# A minibinder against ribose 1,5-bisphosphate phosphokinase

The surface this binder covers on ribose 1,5-bisphosphate phosphokinase from Alphaproteobacteria is made mostly of loops and helices, with arginines scattered among nonpolar side chains and exposed backbone. The binder has 68 residues and meets it mainly with two helices and an acidic loop. All structures and outcomes described here are predictions, and none rests on a binding measurement.

Target sequence: MTEKFSKVGTLIFVVGPSGSGKDTLINSAKGFLSKEKFTFITREITRSADAGGEDHIEISKRNFDRKVKAGEYALHWQANGHCYGINKELNQLLSDGKTIVLNGSRAAVSTARELYPQLQIVQINVPVEILRNRLKERKRETEQEIEARLSRATEWRLEEEGLHHFSNDQPIELSIKSFVSLLNRIS

Starting binder sequence: QYGGVSEAVYREMVEIAREIWEILQDLAAKGEITPEEARKDLVEITLEQFEDDEDEVVKRVIEEVLSQ

In silico complex, binder last:
């Protein structure tokens, strides 16, 4: 027993749609973060692993339900017809003082905050380029004005403790460095 | 309540979708898209923007915006 006030680690949910570059940022950050301080946990999902995007562990609904009943998940939730589970090792890692980075979802935030009141959230905004490309498919000529309006329209203005906004709007190498810097500041 | 999101988050989602809708309505008024295209675009863009949220909640956001 080494510490009386510094035993609890930090839990970070990274949230945002798949088109936000979330998976790329998380996967790339692994190479730049201290492996002594940071751990990344993979979600178990009843969604097919072949669906693309996130690396997750596919689990059947039957096995998911068995694990819930057996108390094997530290955190679990349902969203859009799929079930999500985070293994209990989360709790040991937090008690060891680790910073845990999870691919999370906004659907889970309320549940997670009840269990982990000090939850930190990094919200990755949808890139303007995705919205701009959608409108360019219609051959519009005022792209600069539309791009500026779309960027502002999609900007979250909600402020709350433990919520960190991240704009994935730079070249990938710079965005990764900024993301890594943010994760280090939160830890 | 709101499919796992707080009321504050839900209100923010509505405000974001409303601002997107205003852009699309402006384009429709200029004749750059049709009113039908504007409604379709609102649905598609809003679902992509909030892909990380329950579809039922996002559809409720869209319906609220369209009702105003």
């Amino acid at each position: 027993m080494t510490e009386k006030f510094s035993k609890v680690g930090t839990l970070i949910f990274v949230v945002g749609p798949s088109g936000s570059g979330k998976d790329t940022l998380i996967n790339s950050a692994k190479g730049f973060l201290s492996k002594e301080k940071f751990t990344f946990i993979t979600r178990e999902i009843t969604r097919s692993a072949d669906a693309g995007g996130e690396d997750h562990i596919e689990i059947s609904k039957r096995n998911f339900d068995r694990k819930v009943k057996a108390g094997e998940y530290a955190l679990h939730w349902q969203a859009n017809g799929h079930c999500y589970g985070i293994n209990k090792e989360l709790n040991q890692l937090l008690s060891d003082g680790k910073t845990i980075v999870l691919n999370g979802s906004r659907a889970a935030v309320s549940t997670a905050r009840e269990l982990y009141p000090q939850l930190q959230i990094v919200q990755i905004n949808v890139p303007v380029e995705i919205l701009r490309n959608r409108l360019k498919e219609r051959k519009r000529e005022t792209e600069q004005e539309i791009e500026a309006r779309l960027s502002r329209a999609t900007e979250w203005r909600l402020e709350e403790e433990g919520l960190h906004h991240f704009s994935n709007d730079q070249p990938i190498e710079l965005s990764i460095k900024s993301f890594v810097s943010l994760l280090n500041r939160i830890s | 309540q709101y499919g796992g999101v707080s009321e504050a988050v839900y209100r923010e989602m509505v405000e974001i979708a409303r601002e997107i809708w205003e852009i699309l309505q402006d384009l429709a008024a200029k004749g750059e898209i049709t009113p039908e295209e504007a409604r379709k675009d609102l649905v598609e863009i809003t679902l992509e923007q909030f892909e990380d949220d329950e579809d039922e909640v996002v559809k409720r956001v869209i319906e609220e915006v369209l009702s105003q």

Each mutant of the binder is made from the best design so far and compared with it.

## The acidic loop and the second helix

The first mutant combines D52→L and D53→S. Binder D52 hydrogen-bonds to the backbone of target G16 and R106, while D53 forms a salt bridge with R106 and bonds through its own backbone to target N80. The calculation strongly disfavors the pair. No reliable binding pose emerges, plausibly because several polar links go at once, though the two mutations cannot be judged separately.

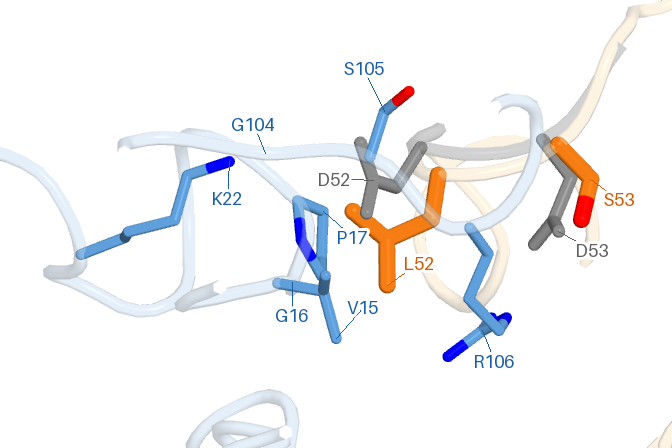
D52→L and D53→S, overlaid on the earlier design's pose near target G16, K22 and R106, with old side chains gray, new ones orange and target residues blue. In every panel, a dashed line is a polar contact in that particular model; some don't hold up in repeat predictions, and the text doesn't count them.

In the second helix, I45→E replaces a side chain that rests against target L131. The modelled interface deteriorates, and the binder can no longer be placed with confidence. A carboxylate probably pays too much to shed its water beside a leucine.

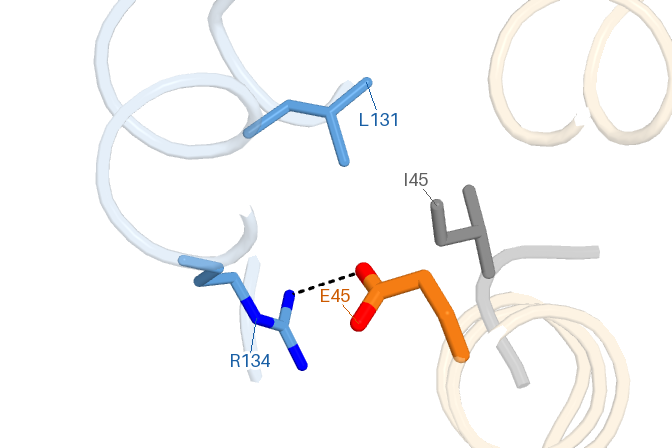
I45→E beside target L131 and R134.

## The first helix and the target loop around W156

E15→R and D26→E are made together. Binder E15 has no lasting target contact, and D26 forms a salt bridge with target R149. This mutant is favored by the calculation, and both mutations are carried forward. R15 hydrogen-bonds to the backbone of target A153 and E155 and lies against target R157 despite their like charges, while E26 keeps the salt bridge. Either the new bonds or the longer reach of glutamate could be responsible.

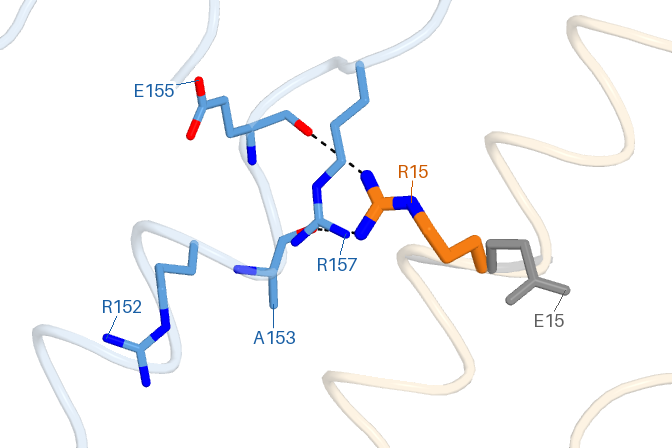
E15→R near target A153, E155 and R157.

V9→D alters a valine that touches target W156 and L158, and the accompanying E26→W replaces the partner of target R149. The calculation disfavors the combination. D9 still meets W156 but sits near the like charge of target E160, and W26 lies against target R138 and R149 with no salt bridge. Both repulsion and lost charge pairing may contribute.

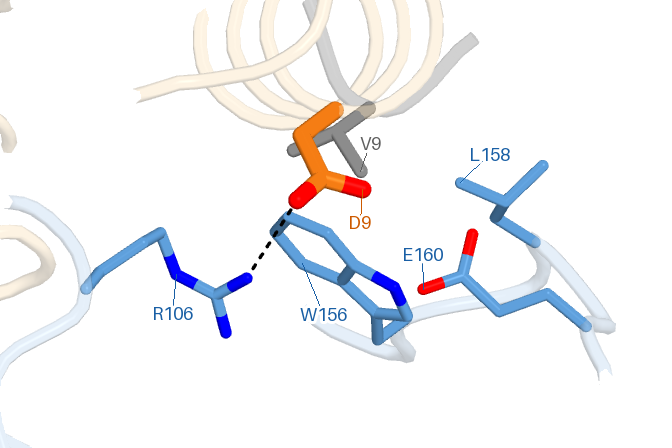
V9→D among target W156, L158 and E160.

Binder E12 lies along target W156, R157 and L158, hydrogen-bonding to the backbone of the latter two. With E12→M, the modelled interface deteriorates sharply and no dependable pose remains. Methionine has a similar length but cannot match a carboxylate as an acceptor for backbone NH groups, which suggests that these bonds anchor the helix.

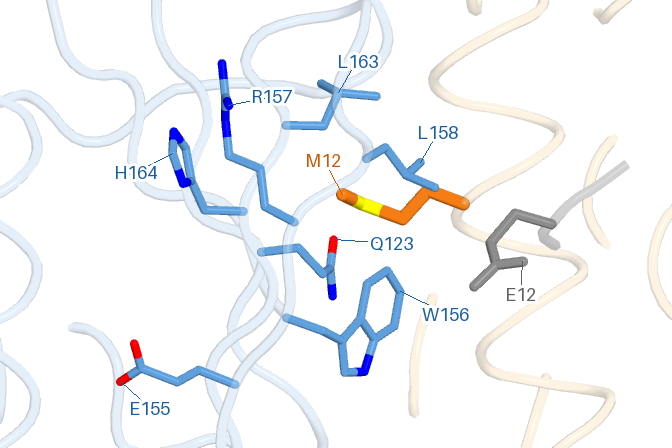
E12→M beside target W156, R157 and L158.

R15→D reverses the charge of the residue that bonds to the backbone of target A153 and E155. The calculation shows no clear preference, so R15 stays. D15 makes no persistent contact, which implies that the arginine's bonds add little overall and points indirectly to D26→E as the source of the earlier gain.

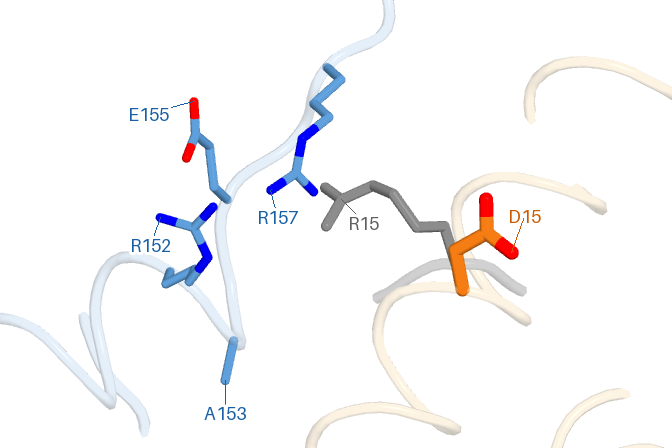
R15→D near target A153, E155 and R157.

## Around target R106, W156 and L131

D53→W puts an indole in place of the aspartate paired with target R106. The modelled interface is about as good as before, and the mutation is not kept. W53 touches target R106, A107 and W156, perhaps making up in packing for the lost salt bridge. This tolerance casts suspicion on D52→L in the first mutant, although serine at 53 may also have been costly.

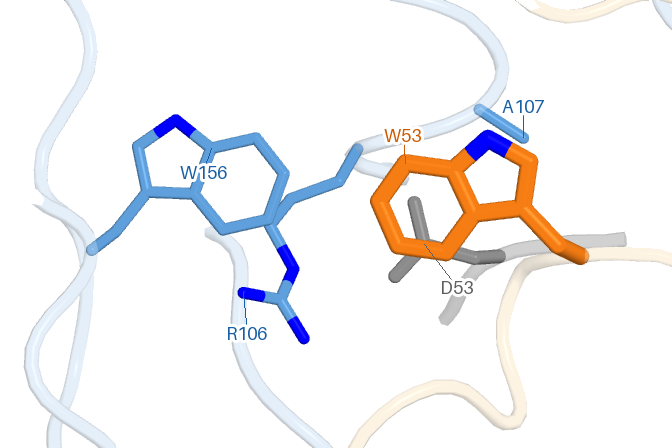
D53→W with target R106, A107 and W156.

E12→W replaces the glutamate that holds the backbone of target R157 and L158. The mutant is disfavored by the calculation. W12 contacts target R106, W156 and L158 and hydrogen-bonds to the backbone of W156. These contacts may explain why it fares less badly than methionine, but they apparently cannot replace the carboxylate's bonds.

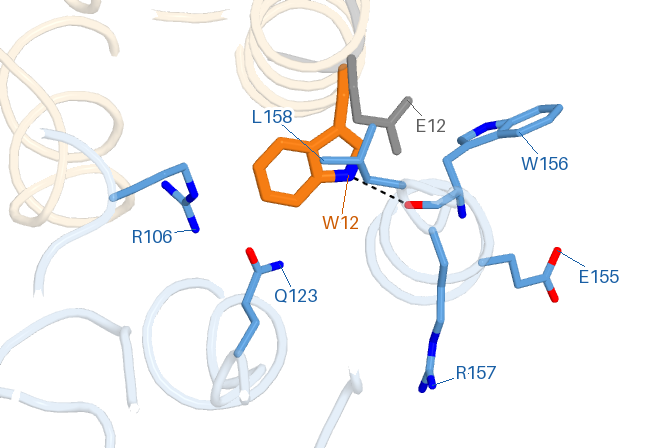
E12→W among target R106, W156, R157 and L158.

In the best design so far, binder I45 touches target V128, I130 and L131. Substituting it by I45→F leaves the modelled interface roughly level, and isoleucine is retained. Of those three residues, F45 touches only V128. Set beside the glutamate mutant, this suggests that nonpolar character matters more here than exact shape.

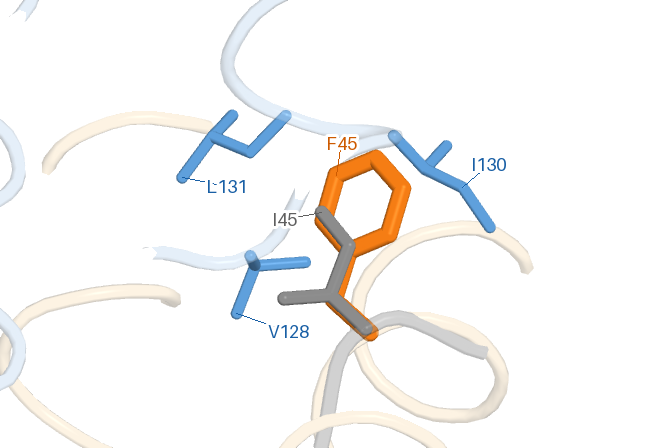
I45→F beside target V128, I130 and L131.

E12→W is next combined with I16→Y, changing both the backbone-binding glutamate and an isoleucine that sits against target T154 and W156. The modelled interface deteriorates. W12 now meets target Q123, W156 and H165, while Y16 only grazes the surface, and altered contacts elsewhere suggest that the binder shifts. Since E12→W is disfavored alone, the tyrosine's share is unclear.

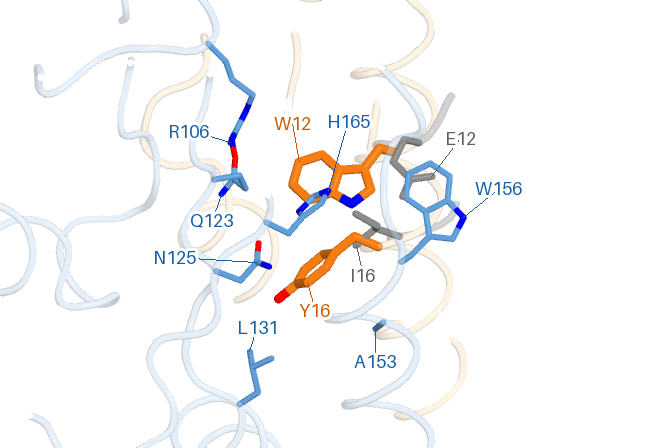
E12→W and I16→Y near target Q123, A153, W156 and H165.

Another mutant pairs G4→D with E19→Y. Binder G4 only skims the target around R106 and A107, whereas E19 touches target A153 and forms a salt bridge with R157. The calculation disfavors this pair. D4 reaches A107, and Y19 keeps the A153 contact without the salt bridge. That loss is a plausible cause, but so is replacing a flexible glycine.

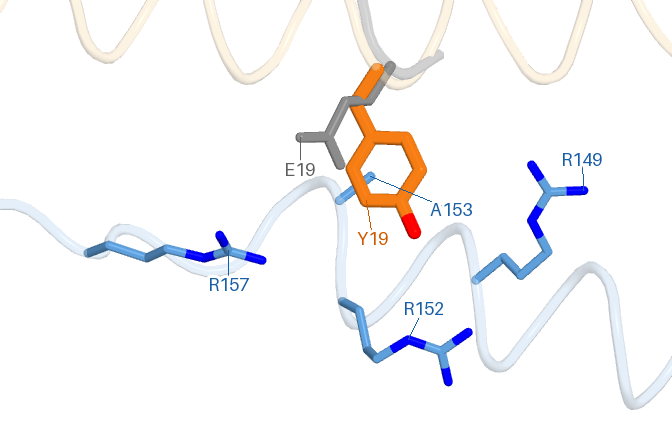
E19→Y near target A153 and R157.

## The surface around target R134 and R138

D41→Y removes a salt bridge between the binder's second helix and target R134. The mutant is neither favored nor disfavored and is set aside. Y41 settles against target I130 and L131, while binder E37 takes over the pairing with R134. Binder D52 loses its hold on target G16, so gains and losses may cancel.

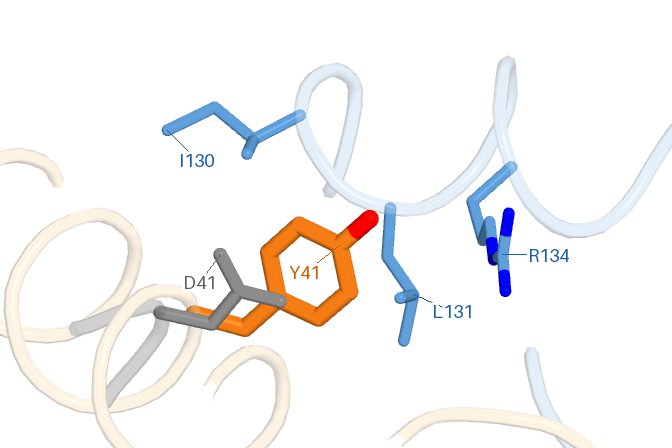
D41→Y with target I130, L131 and R134.

D41→F replaces the same partner of target R134 with a ring that has no hydroxyl. The modelled interface improves, and F41 joins the best design so far. The ring lies against target L131 and R134, where it probably buries nonpolar surface. Tyrosine may gain less because its hydroxyl needs water or a bonding partner, though the contacts do not establish this.

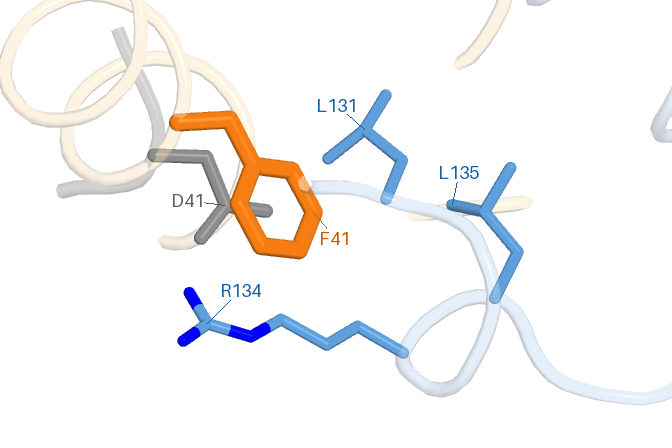
D41→F with target L131, R134 and L135.

In the loop after the first helix, E32→W replaces a glutamate that touches target R138 and forms a salt bridge with it. The calculation favors the mutation, and it is carried forward. W32 rests on target R138 and T142, while binder L24 gains contact with target L131, and binder F41 with target I130. An indole can lie flat against an arginine, and the broader packing seems to outweigh the lost ion pair.

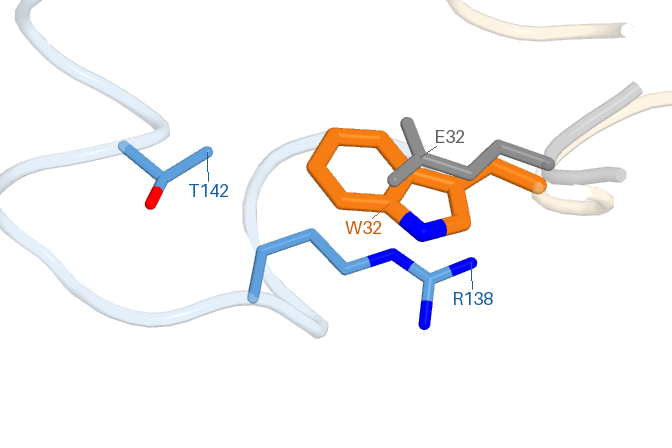
E32→W beside target R138 and T142.

## The middle of the first helix and the binder's loops

Binder I20 touches target T154, and I20→R makes this side chain longer and charged. The result is a large deterioration of the modelled interface, even though R20 hydrogen-bonds to T154 and reaches target L150. The likely cost is confining a bulky charge where a compact nonpolar group fits, which one hydrogen bond would not repay.

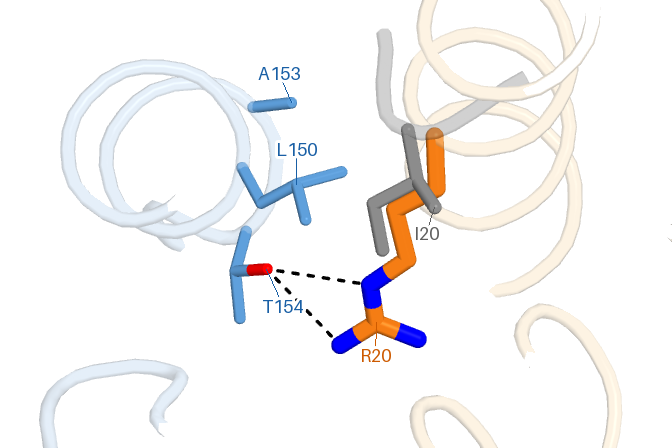
I20→R near target L150, A153 and T154.

E54→D shortens a side chain that contacts target A79 and hydrogen-bonds to the backbone of target N80. The calculation is essentially indifferent, and E54 remains. D54 only brushes the target, so those particular contacts appear dispensable, at least while the charge is preserved.

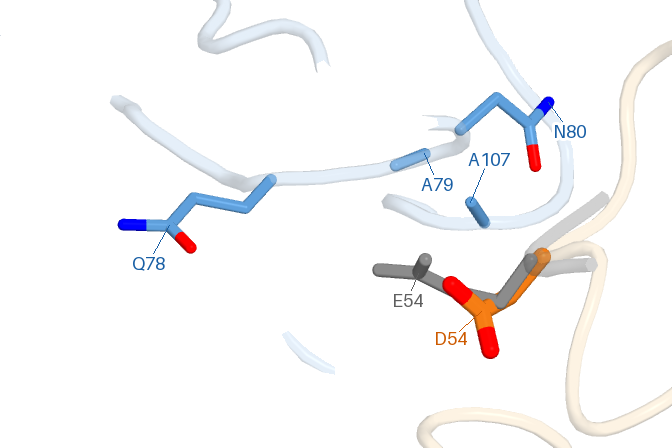
E54→D near target A79, N80 and A107.

I33→K changes a loop residue that makes only glancing contact with target R134. The mutant is strongly disfavored by the calculation. K33 has no stable partner on the target, and the direct contacts do not explain so large an effect. Isoleucine may support the binder's own fold, or lysine may be repelled by the target's nearby arginines.

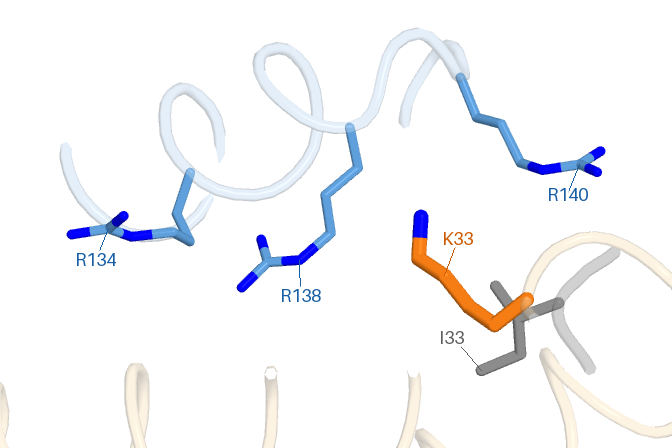
I33→K near target R134, R138 and R140.

E54→S places a small neutral side chain where glutamate meets target A79 and the backbone of N80. Here the modelled interface deteriorates. S54 keeps no regular contact with the target. Because aspartate also gives up most contact yet is tolerated, the missing negative charge is the likelier cause.

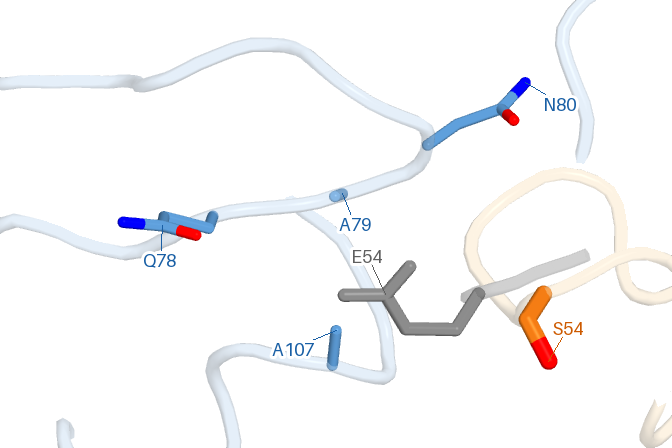
E54→S near target Q78, A79 and N80.

## The interface as a whole

The best design overall carries E15→R, D26→E, E32→W and D41→F. The calculation strongly favors it over the starting design, and its interface is predicted with confidence.

Final binder sequence: QYGGVSEAVYREMVRIAREIWEILQELAAKGWITPEEARKFLVEITLEQFEDDEDEVVKRVIEEVLSQ

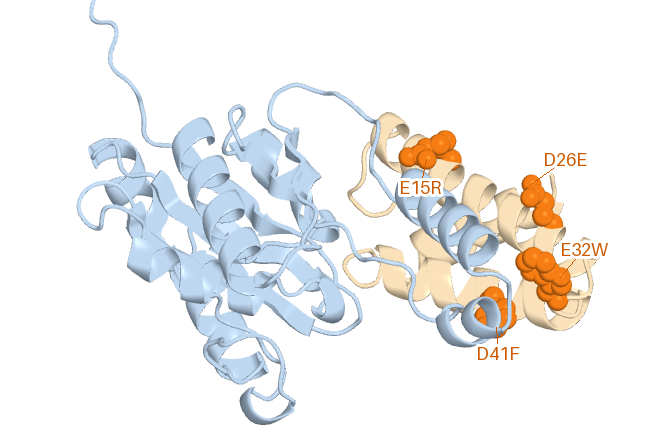
The whole final complex, with the target pale blue, the binder pale orange and the side chains that differ from the start as orange spheres.

On this target, the predictions favor acidic side chains where backbone groups and arginines are exposed. The clearest case is binder E12, which holds the backbone of target R157 and L158. An acid is also preferred at binder position 54. The support for D52, for E19 opposite target R157 and for E26 opposite target R149 is less direct, since it comes from paired mutations.

The predictions also favor nonpolar packing along the target from V128 to T142. On the binder, this means isoleucine or phenylalanine at 45, phenylalanine at 41 and tryptophan at 32, the latter two being preferred even to salt bridges. Binder V9, I16 and F50 cover target W156 in the model, although none is tested alone, while positions 15 and 53 each accept very different side chains.

The changes to avoid, according to the calculation, are exchanging the carboxylate at binder position 12 for hydrophobic bulk, stripping the acidic loop of charge without compensating contacts, and introducing a positive charge at I20 or I33 or a negative one at I45.